# Fitting a helical minibinder to a DUF1349 protein

A phenylalanine, its ring set on a strand beside a tyrosine-bearing loop, marked the site studied here. The target was a DUF1349 domain-containing protein from Bacilli, and its partner was a 72-residue minibinder. All structures and verdicts on binding were computed, not measured.

Target sequence: MAKPTLLEEKFESKELNSLLQWRVEPQKWFIDTQSSQLVLNTDPKTDFWQKTHYGFENDNGHFLYMKTEKNFRMTTKVKAQPNAKYDHAGLMIRYSKDVWVKTSLEYITNSLSKLGVVVTNQGFSDWSTQYVQDKDIDLYFRISRIAQNCYIDFSWDGEEWMQMRIAHLDIPDDSPISAGLFACSPQGKDQTVRFDFLTIEELSSDPNEAYL

Starting binder: GIEELRKELRALMQEFYYMVEEYGELNPESLSLIRRAMAIVKNGTEEELREMIKEVRKELDALYEKYGVEEF

Backbone model:
């Protein structure tokens, strides 16, 4: 059953959809109308992480988002040109600094990146990873939110989806949540990131919709 | 205030961690400094925070000089 579109941002005009706003706006970004992409360069020392491992806390990553209380599936296609260890970009849903999910390809070396998901509840981050040899690949990411649960998938081609994680978010029932695109350079700066689109489609309360 | 000092120390320790990891200096001495500093972030007095910030800045400066890296 088709659900209404909550957001369809194709980056075809110079203005962002009025539903989108920045948290920690990057100093350099624009819409490239020739390629229909949002292009940004990351500011230095930006990240999202809460405590786990050595106790570090970061909540200053770039986040372009809309807020909604509905169930949804959010999808993008992203290509990053990393230039420093830990550069990453992808999708995020965020309730607060202590409750959020991000998914991305994170650069380690020219021959090793970490494709993964970070889930943060009660101010503690939990990172799952798998290794990928390429650093400059196009990836599709998808996060489905159904009530307090989220389903995180990636795809090489936008057609066949591979689930990375199912996670619970420790939020009040039916809470509004911010959903959107994010990018970070925790150790470096000026990673160029390109996003081809951002779509957010409403879902019903049926968990099986996260698999369709 | 004290929360500003906590934020400052936490940021310095994250920078210290990245430096020691990058240059292969994640060893018992550097791990001991990380553990002590992060305990002070969590439970330290304002005076303890100020003292640890000075110690960590000294250690960071030494790393920057040793590896010819830097710009703050």

Every replacement was made in the binder, and each design was compared with its parent, the best design up to that point.

## 1. Positions 10 and 21

Arginine 10 was changed to phenylalanine and glutamate 21 to valine, both in helix 1. The starting binder could not be placed reliably on the target, so their contacts were unknown. The variant was predicted to bind worse and was set aside. Its placement was also uncertain, leaving no contacts to explain the result.

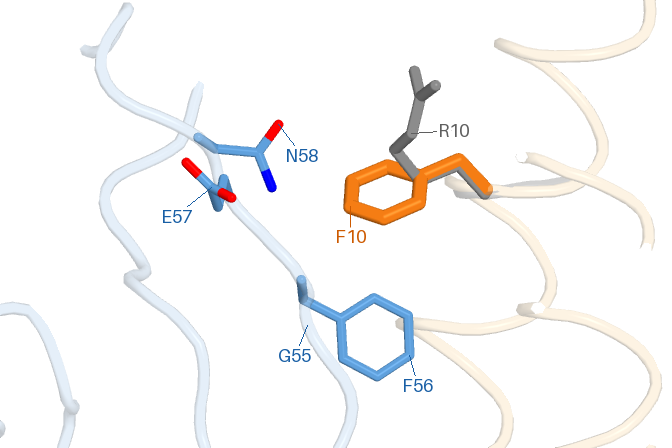
Arginine 10 (gray) to phenylalanine (orange), with the old binder laid onto the new pose near target Gly55, Phe56, Glu57 and Asn58 (blue). Dashes in these pictures mark polar contacts in a single prediction; only those that persist from model to model count as bonds in the text.

## 2. Position 11

Alanine 11, in helix 1 and likewise without known contacts, was changed to glutamine. The variant was expected to bind about as strongly as the parent, which was retained. The binding mode remained unresolved.

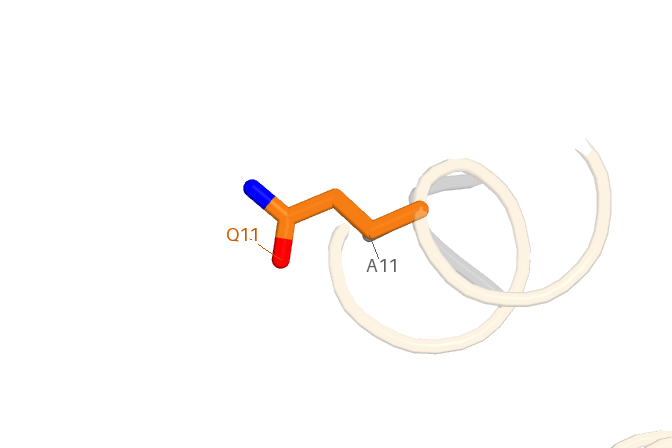
Alanine 11 to glutamine, with no target residue near enough to draw.

## 3. Position 15

Glutamate 15, one helical turn along and with no assignable partner, was changed to aspartate. Predicted affinity rose, and this design became the parent. The binder now had a defined position, with Asp15 forming a salt bridge to Lys45 in a target loop. Since the charge was unchanged, the shorter side chain may have held it in a more suitable place.

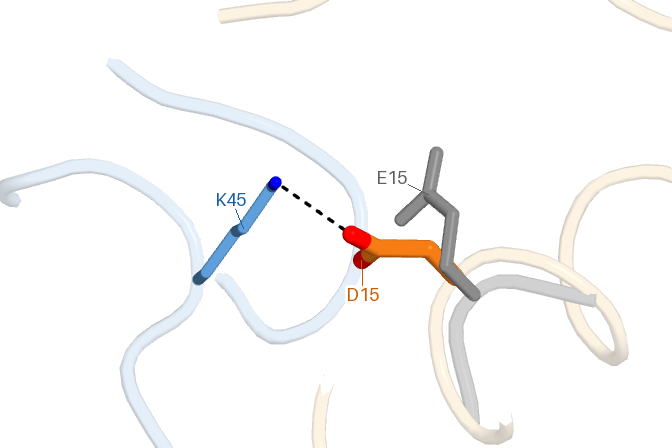
Glutamate 15 to aspartate, beside target Lys45.

## 4. Position 13

Methionine 13 of helix 1, which only grazed the target's strand phenylalanine, Phe56, was changed to alanine. The replacement appeared beneficial to modelled binding and was carried forward. Ala13 made similarly marginal contact, but binder Arg10 now lay against Phe56. Removing bulk perhaps let the neighboring turn settle onto the ring.

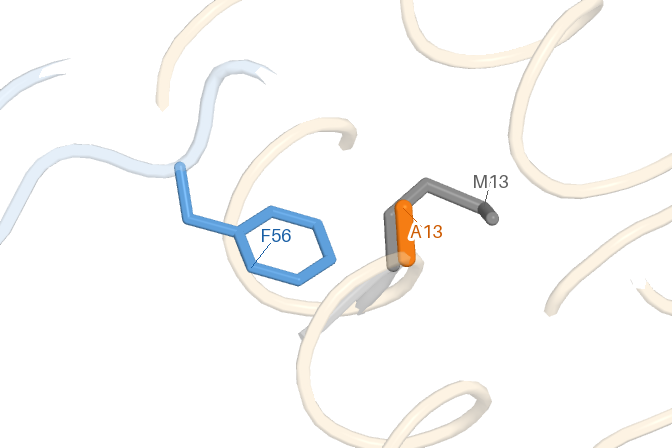
Methionine 13 to alanine, beside target Phe56.

## 5. Position 15

Aspartate 15, paired with target Lys45, was changed back to glutamate. Following this replacement, the target was expected to be bound less well than by the parent, so aspartate stayed. Glutamate also formed the salt bridge, suggesting that geometry, or the cost of ordering a longer side chain, separated the two acids.

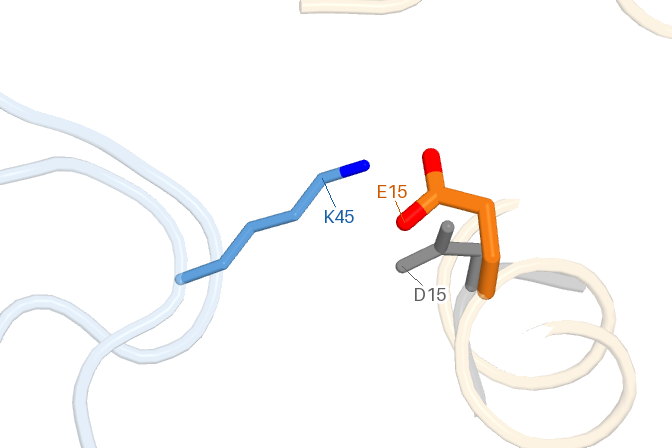
Aspartate 15 to glutamate, beside target Lys45.

## 6. Position 14

Glutamine 14 of helix 1 was changed to phenylalanine. It had rested against target Phe56 and hydrogen-bonded to target Asn58. The variant was a far worse predicted binder than the parent and was dropped. It could no longer be positioned with confidence. A phenyl ring cannot replace an amide's hydrogen bond, which may have contributed.

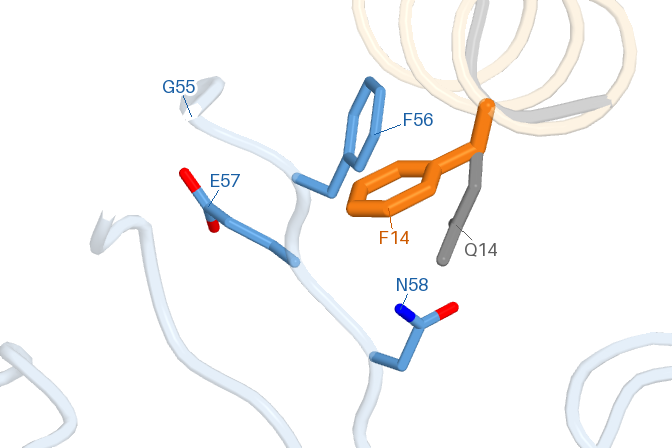
Glutamine 14 to phenylalanine, with the variant laid onto the parent's pose near target Gly55, Phe56, Glu57 and Asn58.

## 7. Positions 10 and 11

Arginine 10 was changed to asparagine and alanine 11 to glutamine. The arginine had lain along target Phe56 and Glu57, forming a salt bridge with the latter, while the alanine had no consistent contact. The variant was predicted to bind far better and became the parent.

Asn10 hydrogen-bonded to the backbone of target Glu57, Gln11 leaned on target Lys45, and Ile34 of binder helix 2 reached Phe56. Binder Glu21 and Met38 lost their packing against Tyr86 and Gly55, respectively, and binder Glu22 lost a hydrogen bond to Gln187. The two amides may have seated the helix better, but neither could be credited alone: Gln11 had made little difference in design 2, though in another background.

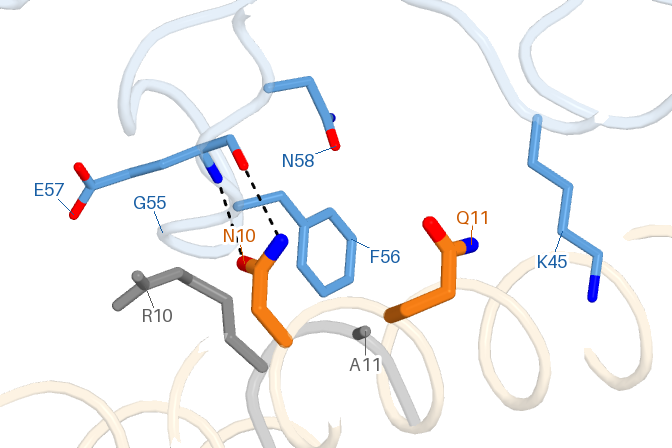
Arginine 10 to asparagine and alanine 11 to glutamine, with target Lys45, Phe56, Glu57 and Asn58.

## 8. Position 72

Phenylalanine 72, in the binder's terminal loop, was changed to aspartate. It had nestled among target Pro44, Lys45, Gly188 and Lys189, its backbone hydrogen-bonded to Lys45. The variant was expected to bind less strongly and was not kept. Asp72 formed a salt bridge with Lys189, and binder Glu22 regained its bond to Gln187. These polar gains apparently did not repay the loss of a ring packed between two target loops.

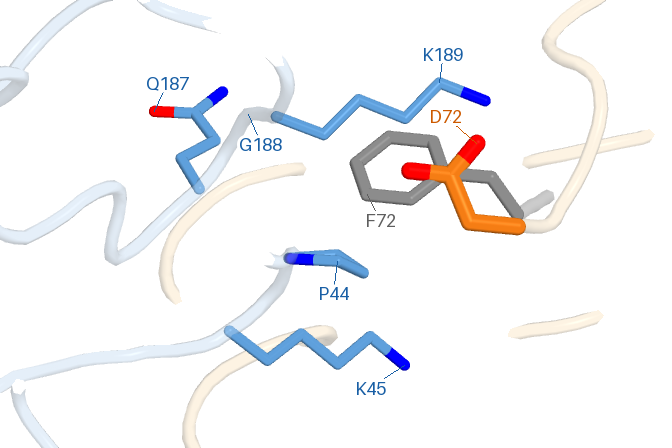
Phenylalanine 72 to aspartate, among target Pro44, Lys45, Gly188 and Lys189.

## 9. Positions 21 and 72

Glutamate 21, hydrogen-bonded to target Tyr86, was changed to tryptophan, and phenylalanine 72, between the target loops, to glutamine. Predicted affinity fell sharply, and the parent stood. Trp21 merely brushed Tyr86, and Gln72 scarcely met the loops. Binder Tyr18 left Pro186, although binder Glu22 gained a salt bridge to Lys85 and a hydrogen bond to Tyr86. Lost packing at position 72 would agree with design 8, but either replacement could have been costly.

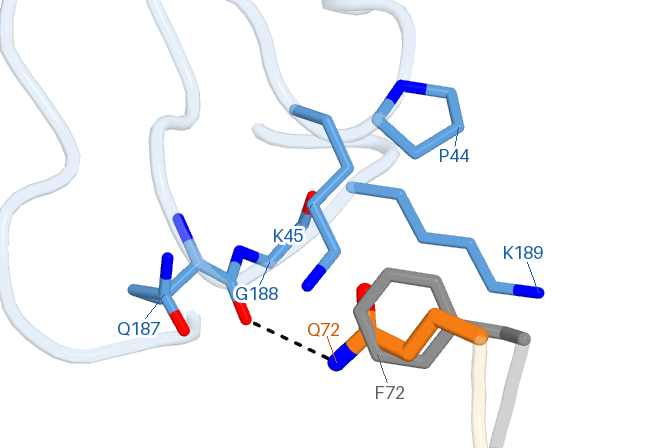
Phenylalanine 72 to glutamine, among target Pro44, Lys45, Gln187, Gly188 and Lys189.

## 10. Position 18

Tyrosine 18 of helix 1, which lay across target Tyr86, Pro186 and Gln187, was changed to arginine. The replacement appeared inconsequential for modelled binding, and tyrosine was retained. Arg18 kept only the Gln187 contact, while binder Glu21 and Met38 recovered their packing against Tyr86 and Gly55. Gains and losses may have cancelled.

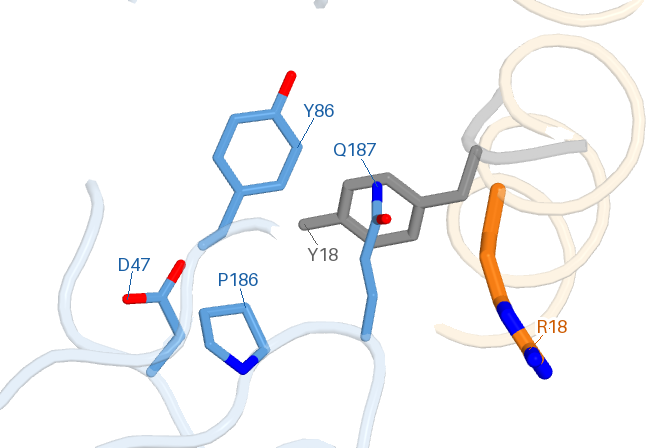
Tyrosine 18 to arginine, with target Asp47, Tyr86, Pro186 and Gln187.

## 11. Positions 21 and 34

Glutamate 21 was changed to lysine and isoleucine 34 to tyrosine. The glutamate had hydrogen-bonded to target Tyr86, and the isoleucine had touched target Tyr54 and Phe56. Following these replacements, the target was expected to be bound far less well, and both were discarded.

Lys21 found no lasting partner, and Tyr34 hydrogen-bonded to the Tyr54 backbone. Binder Tyr17 lost Phe56, binder Leu31 lost Tyr54, and binder Tyr18 traded Pro186 for Phe56. The larger ring may have disturbed the aromatic packing, though the charge reversal could also have been responsible.

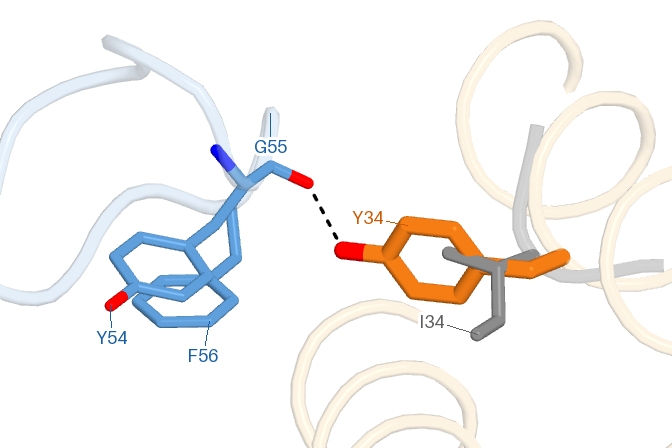
Isoleucine 34 to tyrosine, beside target Tyr54, Gly55 and Phe56.

## 12. Positions 13 and 17

In helix 1, alanine 13 was changed to methionine and tyrosine 17 to valine. The alanine had hardly reached target Phe56, whereas the tyrosine had pressed against both Tyr54 and Phe56. The variant was a better predicted binder than the parent and succeeded it.

Val17 kept both aromatic contacts, and Met13 now packed against Phe56. Binder Asn10 and Asp15 gained hydrogen bonds to Asn58 and Gln187, and binder Tyr18 exchanged Pro186 for Lys85. Binder Glu21 lost its bond to Tyr86, and binder Leu31 left Tyr54. Methionine had been less favorable than alanine in design 4, so the smaller neighbor one turn away may have made room for it, although valine was never tested alone.

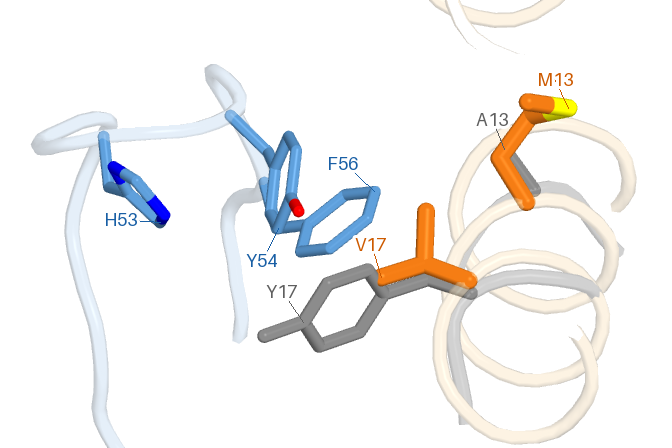
Tyrosine 17 to valine and alanine 13 to methionine, with target His53, Tyr54 and Phe56.

## 13. Positions 10 and 61

Asparagine 10, hydrogen-bonded to target Asn58 and the Glu57 backbone, was changed to histidine. Aspartate 61 of helix 3, with no regular target contact, was changed to arginine. The variant was predicted to bind far worse and was rejected.

His10 kept the backbone bond and lay against Phe56 and Glu57, but missed Asn58. Binder Asp15 lost its bond to Gln187, and binder Glu22 its packing against Lys85. Arg61 stayed out of contact, making histidine the likelier cause, though an effect of the altered charge could not be excluded.

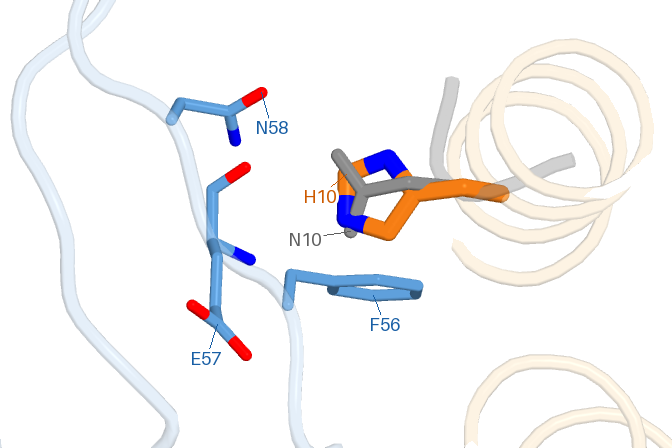
Asparagine 10 to histidine, beside target Phe56, Glu57 and Asn58.

## 14. Position 14

Glutamine 14, still touching target Phe56 and bonded to Asn58, was changed to phenylalanine in the current parent. The variant was expected to bind less strongly, and glutamine stayed. Phe14 contacted target Phe56, Pro186 and Gln187, and its backbone hydrogen-bonded to Gln187. Even this broader contact seemingly failed to compensate for losing the bond to Asn58.

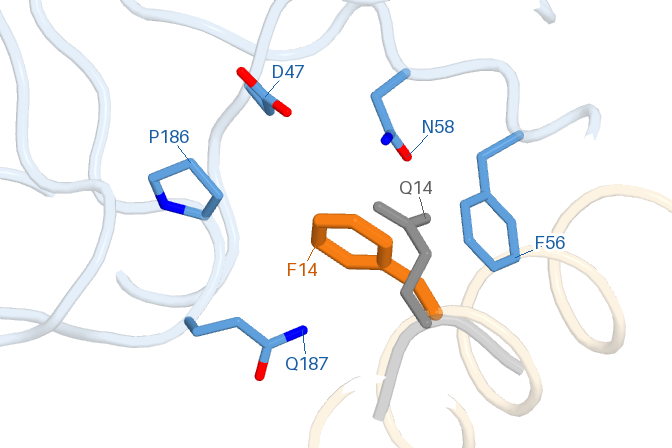
Glutamine 14 to phenylalanine, with target Phe56, Asn58, Pro186 and Gln187.

## 15. Positions 14 and 22

Glutamine 14, with those same contacts, was changed to glutamate. Glutamate 22 of helix 1, packed against target Lys85 in a salt bridge, was changed to aspartate. Predicted affinity dropped steeply, and the parent was retained.

Glu14 preserved glutamine's contacts but brought a negative charge near target Asp47. Asp22 kept the salt bridge and hydrogen-bonded to Gln187, while binder Asn10, Asp15 and Tyr18 lost the contacts gained in design 12. Repulsion from Asp47 was a plausible cause, but could not be separated from the shortening at position 22.

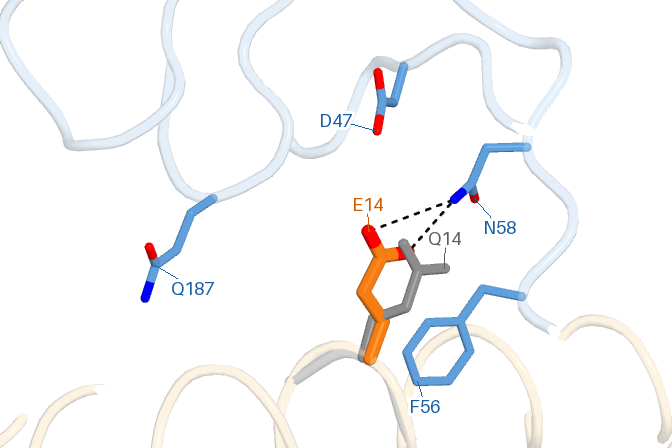
Glutamine 14 to glutamate, with target Asp47, Phe56, Asn58 and Gln187.

## What the predictions favored

Design 12 was the best overall, with a confidently modelled interface and far better predicted binding than the start. It differed from the starting binder by Asn10, Gln11, Asp15 and Val17.

Final binder: GIEELRKELNQLMQDFVYMVEEYGELNPESLSLIRRAMAIVKNGTEEELREMIKEVRKELDALYEKYGVEEF

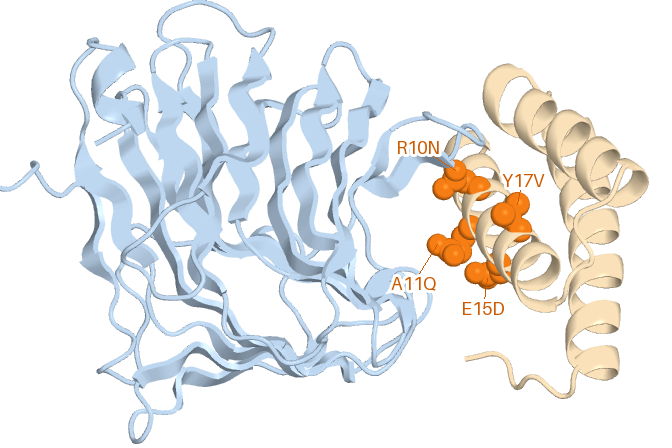
The final complex, with the target pale blue, the binder pale orange and side chains that differ from the start as orange spheres.

The predictions favored nonpolar cover over the target's Tyr54, Gly55 and Phe56, supplied by binder Met13, Val17, Ile34 and Met38, with positions 13 and 17 best considered together. Beside this patch they favored neutral amides: Asn10 and Gln14 bonding to the target strand at Glu57 and Asn58, and Gln11 resting on target Lys45.

Binder acids met the polar groups around the site, with the short Asp15 at Lys45, Glu21 at Tyr54 and Glu22 at Lys85. An aromatic ring suited binder position 72, between two target loops, while position 18 tolerated tyrosine or arginine.

The predictions argued against phenylalanine at binder position 14, glutamate at 15 and aspartate at 72. Less certainly, because these were tested only in pairs, they disfavored rings at 10, tyrosine at 34, glutamine at 72, replacing Glu21, and placing a negative charge near target Asp47.